Mutating a nanobody against a Kordiimonas DUF427 protein

The target is a DUF427 domain-containing protein from Kordiimonas.

Target sequence: MPVKHNNETVNGPGYAKNPDHQVNCENVTIDIKVSAAGVLLSRAQNAILLTETGYSPQYYVPRSAINFDALKEISLSTYCPFKGQARYWAIKDDEEDTPVLWGYDDPYLEVKQLSACAAFYTDRVEFRVTE

Starting nanobody, numbered sequentially rather than by an antibody scheme: QVQLQESGGGLVQAGGSLRLSCAASGRTSILATMGWFRQAPGKEREFVAAIRLSTGITYDADSVKGRFAISRDNAKNTVYLQMNSLKPEDTAVYYCAAGAHPQSVRFEEAYEYWGQGTQVTVSS

In silico complex, binder last:
């Protein structure tokens, strides 16, 4: 069952201690192909390009473009005071449950569009971008 | 479950150097980032440095840029903090932290695993 979103009207609490922190979500038209060990994990024609103070840009891929049949949710959850609570996925047959994908089901208002997307560990998959 | 063990703290004169170590054990394959935070008496815990384990990309707090350097030895699941040109204001308990998320490395809330801390005291 899908998780009900409750943070879509709630600002991220991290800004109280970090008022100069900036997070920006930009919709981009871009060709993204993701695979691991010969299995296609995603093929997308658009993404959100997330930019954040002090970090390299990160693509978030629409969940509708992700091959979740090749993935499994793992027992891992982390918190970001600007985005919310993250959940994680690994390659289905990976006995070590090494995460390759994360997403925010109920992100804070500033990044509410992330709820429909997820991001890959680009160092753990074959991640190809063509403009 | 991940366990973190810090070592290398101690007493040093201003201008001196120390090298902190943090060894990770347990389910280390989930880790993406390791880093150091510090807490001086009566102050909030603050970010010092972090490293992305897969790439070696480092992040430093402005207060330590040019003086401290974080590095890694992935074969030993260990990160190091080389602290040079130490100042009395660097006196603090230094905590190793580790997390699964590849970004948000400067915020203590993003780290799931923490060491017990090691004291660094810099005398004037």
């Amino acid at each position: 069952m899908p998780v009900k979103h409750n943070n879509e009207t709630v600002n991220g609490p991290g800004y109280a201690k970090n008022p100069d922190h900036q997070v920006n979500c930009e919709n981009v038209t871009i060709d993204i192909k993701v695979s691991a060990a010969g299995v296609l994990l995603s093929r997308a024609q658009n993404a959100i390009l997330l930019t954040e103070t002090g970090y390299s840009p990160q693509y978030y891929v629409p969940r509708s473009a992700i091959n979740f049949d090749a993935l499994k949710e793992i027992s891992l959850s982390t918190y970001c005071p600007f985005k919310g609570q993250a959940r994680y996925w690994a390659i289905k047959d990976d006995e070590e449950d090494t995460p390759v994908l994360w997403g925010y089901d109920d992100p804070y208002l500033e990044v509410k569009q992330l709820s429909a997307c997820a991001a890959f560990y680009t160092d753990r998959v074959e991640f190809r971008v063509t403009e | 479950q991940v366990q973190l063990q810090e070592s290398g703290g101690g007493l040093v004169q201003a201008g001196g150097s120390l090298r902190l170590s943090c060894a990770a054990s347990g389910r280390t394959s989930i880790l993406a980032t390791m880093g150091w935070f510090r807490q001086a008496p009566g102050k909030e815990r603050e970010f010092v440095a972090a490293i992305r384990l897969s790439t070696g990309i480092t992040y430093d707090a402005d207060s330590v840029k040019g003086r401290f350097a974080i590095s890694r030895d992935n074969a030993k699941n260990t990160v190091y903090l080389q602290m040079n040109s130490l100042k009395p204001e660097d006196t603090a308990v230094y905590y190793c932290a580790a997390g699964a998320h590849p970004q948000s490395v400067r915020f203590e809330e993003a780290y799931e695993y923490w060491g017990q801390g090691t004291q660094v005291t810099v005398s004037s």

Every structure and binding outcome here is a computed prediction, and none has been measured.

The first mutant is I30L, in the binder's CDR1, where the isoleucine rests against target P99. With I30L, predicted binding holds steady. The leucine only grazes target E96, D97 and P99, and binder R27 loses its hydrogen bond to the backbone of target D97. These contacts seem to contribute little. The starting design remains the running best.

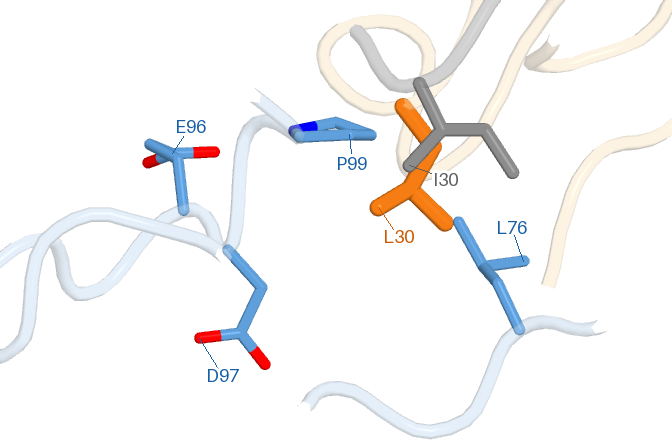
I30L near target L76, E96, D97 and P99, with the old side chain in gray, the new one in orange and target residues in blue. These views use one predicted model apiece and draw its polar contacts as dashes; the text counts only contacts that most of the models share.

S104V changes a CDR3 serine whose backbone hydrogen-bonds to target Y55. After S104V, the binder is predicted to hold the target about as tightly as the running best does. The valine lies against target C80, and the bond to Y55 is gone, so a nonpolar contact may be making up for a polar one. The serine stays.

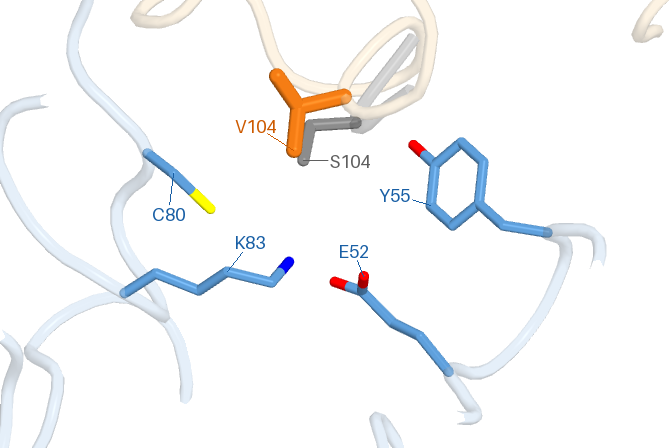
S104V with target E52, Y55, C80 and K83.

F107H replaces a CDR3 phenylalanine that sits among target N18, H21, P81 and F82. The computed verdict on F107H is neutral. Of those partners the histidine keeps only F82, and binder R27 lets go of target D97. A smaller, more polar ring apparently suffices here, but the mutation is not carried forward.

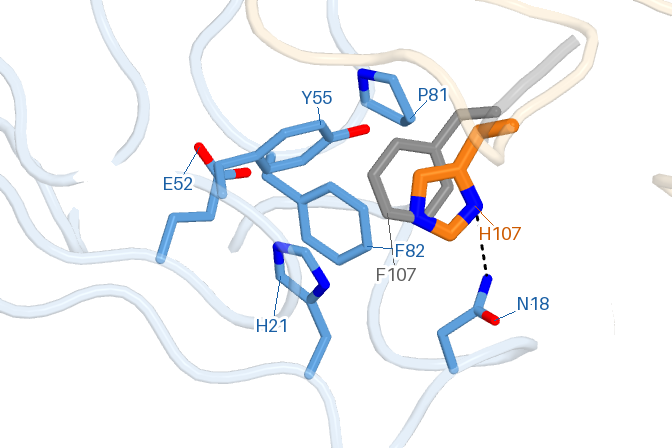
F107H among target N18, H21, P81 and F82.

R27G removes the CDR1 side chain that hydrogen-bonds to the backbone of target D97. Built from the running best, the R27G variant is predicted to be neither stronger nor weaker. The glycine has no lasting contact with the target, while binder F107 picks up target Y55. The bond to D97 again looks dispensable. The running best is unchanged.

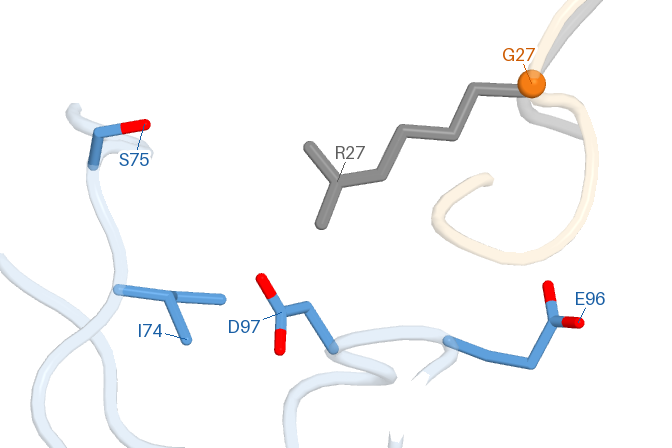
R27G beside target I74, S75, E96 and D97.

A110V enlarges a CDR3 alanine that only brushes target Y79. With A110V, predicted binding improves. The valine settles against target C80. Elsewhere, binder S104 gains a hydrogen bond to target E52, and binder F107 loses touch with target P81. The branched side chain probably fills a nonpolar space that alanine cannot, and may help seat the rest of the loop. This mutant becomes the running best.

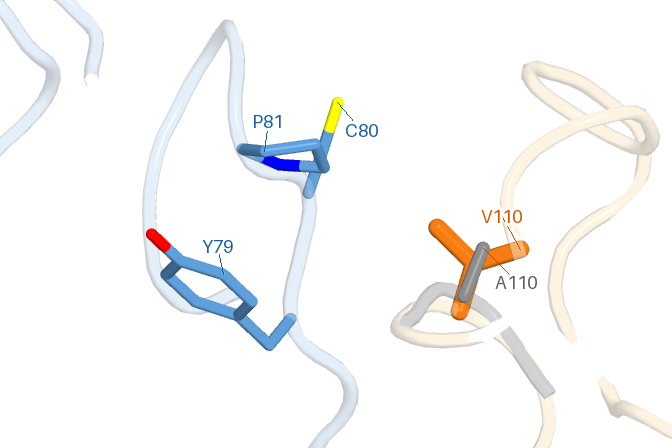
A110V next to target Y79, C80 and P81.

Q103E puts a negative charge on a CDR3 position where glutamine hydrogen-bonds to the backbone of target S56. After Q103E, the modelled binder holds on more tightly than the running best does. The glutamate forms a salt bridge with target K83, hydrogen-bonds to target Y60 and fits against target Q58, Y60 and W102. Binder H101 trades a hydrogen bond with target W102 for one with target Y88. The like charge of target E52 is close by, but pairing with the lysine and tyrosine likely outweighs that repulsion. The running best is now A110V+Q103E.

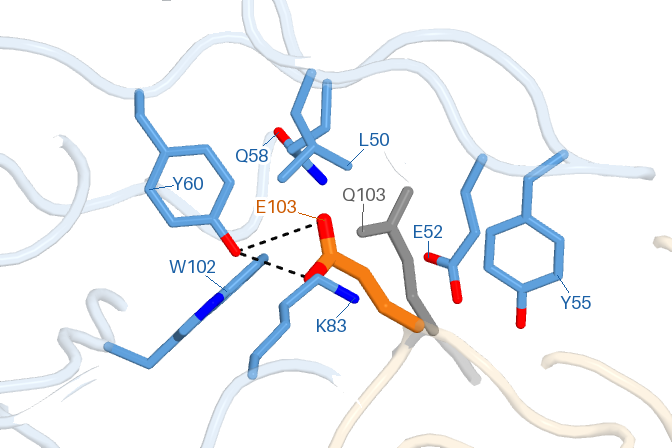
Q103E among target E52, Q58, Y60, K83 and W102.

F107Y adds a hydroxyl to the CDR3 ring that now touches target N18, H21 and F82. The computed verdict on F107Y is a loss. The tyrosine keeps those neighbors and adds a hydrogen bond to H21, so the contacts do not explain the result. Since histidine is tolerated in the starting design, the extra length may matter more than the polarity. The phenylalanine stays.

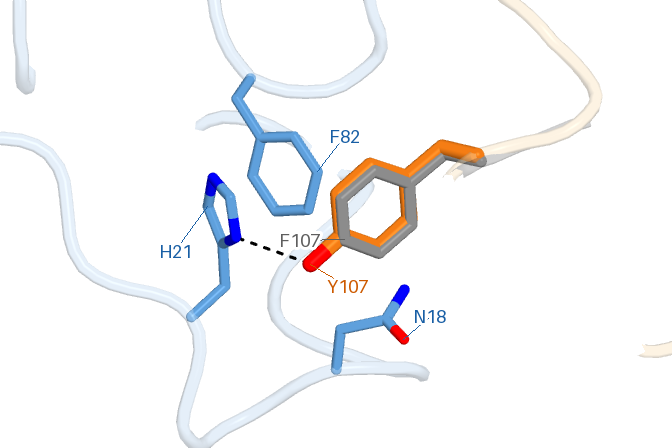
F107Y with target N18, H21 and F82.

E103P replaces the CDR3 glutamate that pairs with target K83 and contacts target Q58, Y60 and W102. Built from the running best, the E103P variant is predicted to be much the weaker binder. The proline makes only glancing contact with target E52 and K83. Binder R52 loses a salt bridge to target D123, and binder H101 loses its hydrogen bond to target Y88. Proline lacks the glutamate's reach and charge, and its rigid backbone may also distort the loop. E103 is kept.

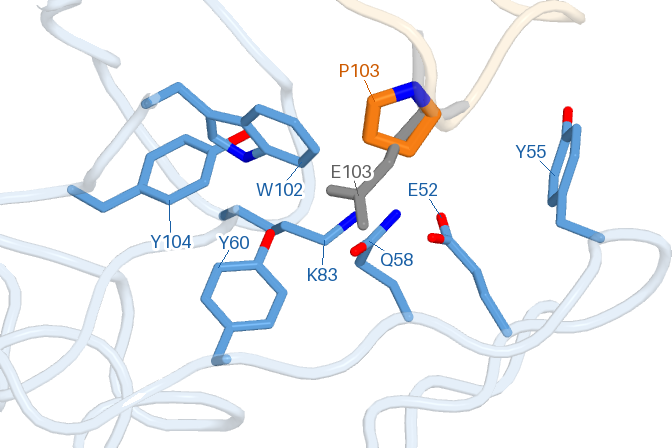
E103P amid target E52, Q58, Y60, K83 and W102.

P102Y changes the neighboring CDR3 proline, which lies against target W102 and Y121. With P102Y, expected binding stays about level. The tyrosine keeps both aromatic partners and reaches target D123 with a hydrogen bond, while binder R52 loses its salt bridge to that aspartate. Contacts also shift around CDR1 and binder A100, including a new hydrogen bond from binder S29 to the backbone of target E96. Gains and losses plausibly cancel, and the running best stands.

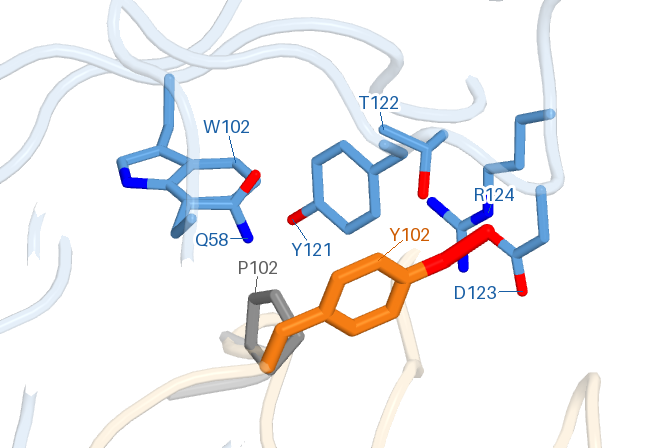
P102Y near target W102, Y121 and D123.

A32L enlarges a CDR1 alanine in faint contact with target Y121 and R124. After A32L, the binder is predicted to hold the target far more loosely than the running best does. The leucine presses on Y121, but binder R27, I30 and H101 lose contacts with target D97, P99 and W102, respectively. New hydrogen bonds, from binder R52 to target Y55 and from binder H101 to target T78, do not appear to compensate. The added bulk probably pushes the loops out of position. The mutation is dropped.

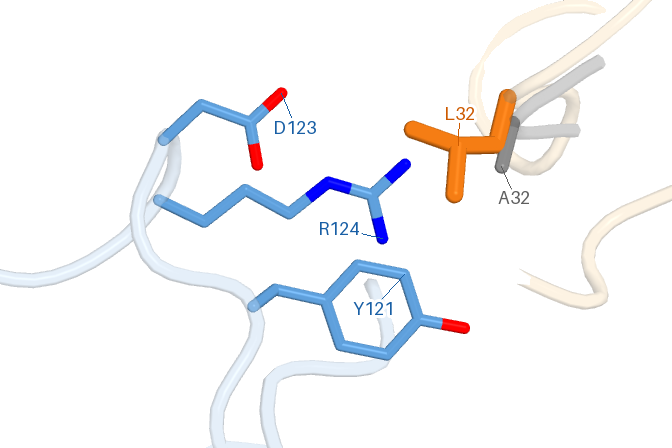
A32L beside target Y121, D123 and R124.

S104I returns to the CDR3 serine, which in the running best hydrogen-bonds to target E52 and K83. The computed verdict on S104I is a loss. The isoleucine touches target E52, Y55, C80 and F82 but makes neither bond. A larger, nonpolar group likely fits poorly beside these charged residues. The neutral result for valine comes with a smaller side chain, in a design where the serine has yet to make these bonds. S104 is retained.

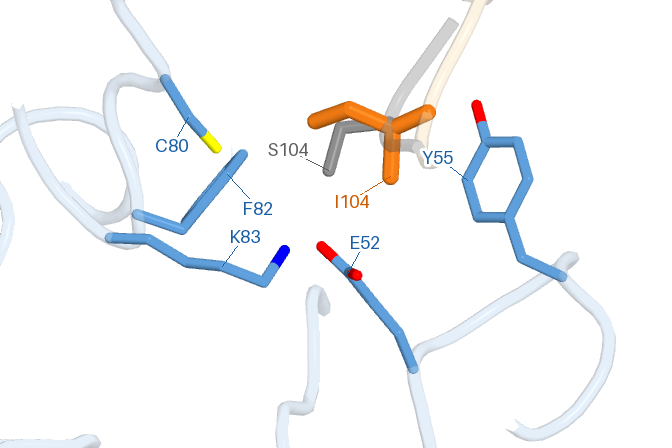
S104I with target E52, Y55, C80, F82 and K83.

A32G strips the methyl group from the CDR1 alanine that skims target Y121 and R124. Built from the running best, the A32G variant is modelled as neither stronger nor weaker. The glycine keeps only a light touch on R124. Binder R27 moves its hydrogen bond to the backbone of target S75, and binder S29 engages target E96. Binder S54 sits less snugly on target D123, and binder H101 loses its bond to target Y88. The methyl itself seems to add little. The running best is unchanged.

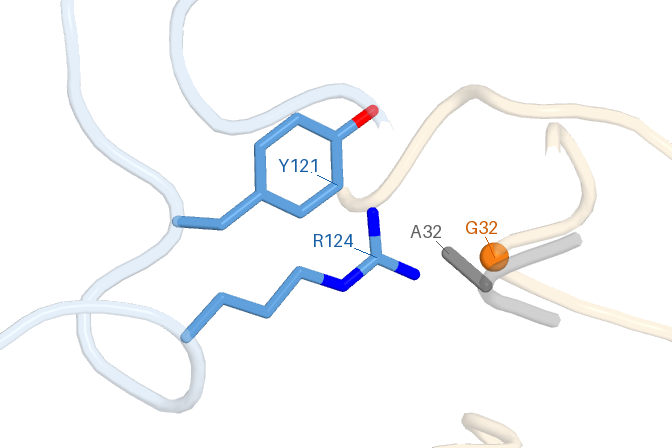
A32G next to target Y121 and R124.

S104Y puts an aromatic ring in place of the CDR3 serine bonded to target E52 and K83. With S104Y, predicted binding weakens sharply. The tyrosine still hydrogen-bonds to both residues and also lies against target C80 and F82. However, binder Y59 comes away from target Y55, binder H101 loses its hydrogen bond to target Y104, and binder E103 fits less closely against target Y60. Keeping the bonds is apparently not enough when the side chain is large enough to displace its surroundings. The serine stays.

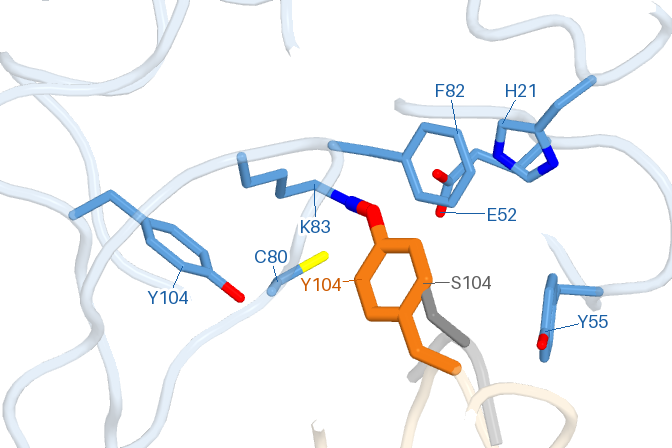
S104Y among target E52, Y55, C80, F82, K83 and Y104.

H101Q changes a CDR3 histidine that hydrogen-bonds to target Y88 and Y104 and leans on target W102. After H101Q, the binder is expected to grip the target more tightly than the running best does. The glutamine keeps the Y88 bond and the W102 contact but gives up Y104. Binder A100 shifts from target L76 to Y88, and binder R106 gains hydrogen bonds to target Y55 and the backbone of target G54. The benefit may be indirect, with a flexible amide letting the loop settle better. The running best becomes A110V+Q103E+H101Q.

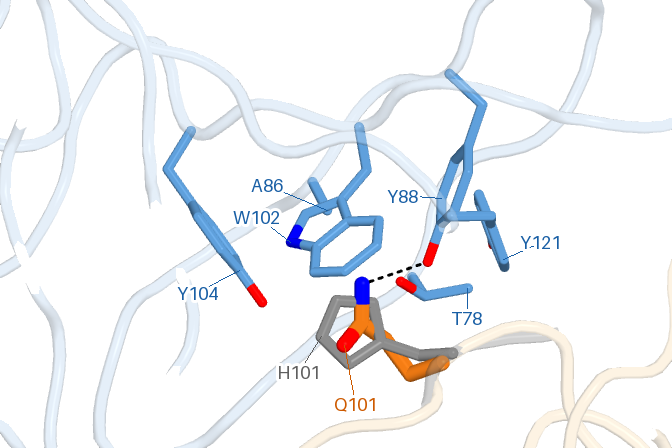
H101Q near target T78, Y88, W102 and Y104.

E109S shortens a CDR3 glutamate that rests on target P81. The computed verdict on E109S is a loss. The serine touches target Y79 and hydrogen-bonds to its backbone, and binder F107, V110 and E112 also gain contacts. Binder R106, though, loses its bond to target G54. That loss or the missing charge could be responsible, but the contacts give no clear explanation. The glutamate is kept.

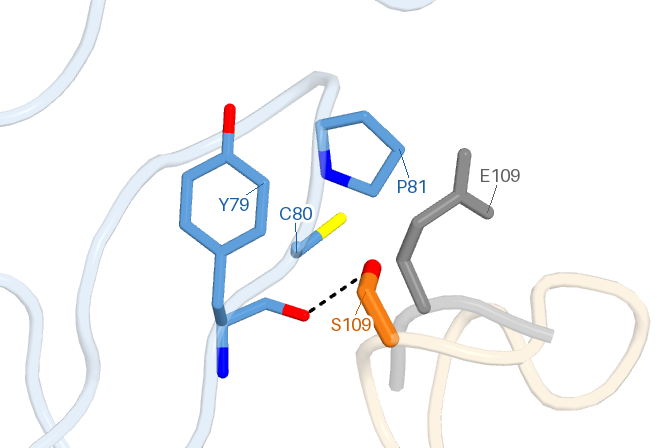
E109S beside target Y79, C80 and P81.

A100P alters a CDR3 alanine that touches target Y88 and hydrogen-bonds through its backbone to target Y121. Built from the running best, the A100P variant is predicted to bind about equally well. The proline keeps both interactions and extends to target L76 and T78, while binder E112 loses its contact with T78. This looks like an even exchange, and the mutation is not adopted.

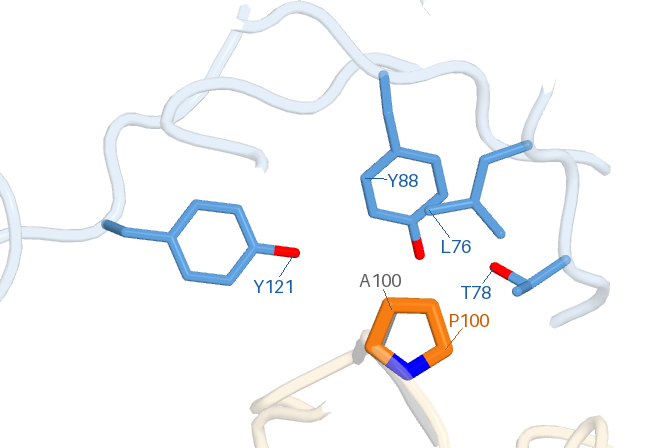
A100P with target L76, T78, Y88 and Y121.

A32L is tried again, now with Q101 in the binder, at the CDR1 alanine that just reaches target Y121 and R124. With A32L, predicted binding weakens. The leucine again presses on Y121. Binder Q101 leaves target Y88 and W102 for T78, binder I30 picks up target L76, and binder R106 loses its bond to target G54. In both backgrounds binder position 101 moves from W102 toward T78, which suggests that bulk here disturbs CDR3. The alanine stays.

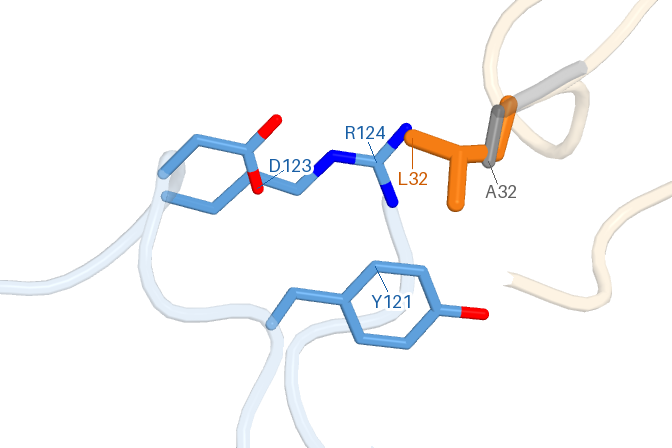
A32L with target Y121, D123 and R124.

E109Y swaps the CDR3 glutamate lying on target P81 for an aromatic residue. After E109Y, the modelled binder holds on more loosely than the running best does. The tyrosine keeps the P81 contact, but binder E103 loses touch with target Q58, and the side chain of binder R106 loses its hydrogen bonds to target G54 and Y55. Serine and tyrosine both remove the charge and both cost the G54 bond, so the glutamate may help position R106. The mutation is dropped.

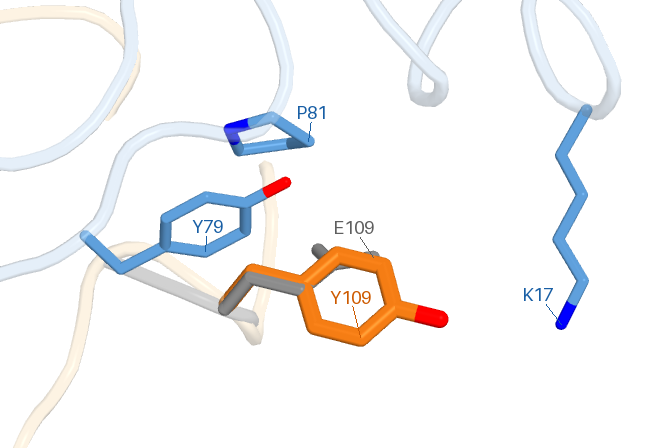
E109Y near target K17, Y79 and P81.

The best design overall is H101Q+Q103E+A110V. It is predicted to bind far better than the starting nanobody, and its interface is modelled with confidence.

Final sequence: QVQLQESGGGLVQAGGSLRLSCAASGRTSILATMGWFRQAPGKEREFVAAIRLSTGITYDADSVKGRFAISRDNAKNTVYLQMNSLKPEDTAVYYCAAGAQPESVRFEEVYEYWGQGTQVTVSS

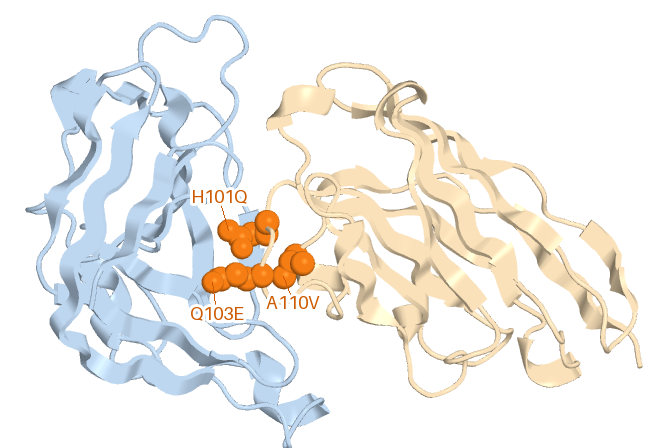
The whole final complex, with the target in pale blue, the binder in pale orange and the side chains that differ from the start as orange spheres.

Against this target, the predictions favor an interface carried mainly by CDR3. At binder position 103 they favor a glutamate that reaches target K83 and Y60. At 101 they prefer a flexible, polar glutamine against target Y88 and W102, and at 110 a compact hydrophobic residue such as valine against target C80. They also favor keeping the small serine at 104, bonded to target E52 and K83, the glutamate at 109, and a ring no larger than phenylalanine at 107, beside target F82. Binder Y59, V105 and R106 gather around target Y55, binder R52 and S54 engage target D123, and binder E44 pairs with target K17, though no mutant tests these positions.

The modelled binder tolerates R27G, I30L, A32G, A100P and P102Y without gaining from them. The predictions argue against leucine at 32, isoleucine or tyrosine at 104, proline at 103, tyrosine at 107, and serine or tyrosine at 109. Overall they favor side chains that fit the available space and leave the rest of CDR3 in place over larger ones that add local contacts at their neighbors' expense.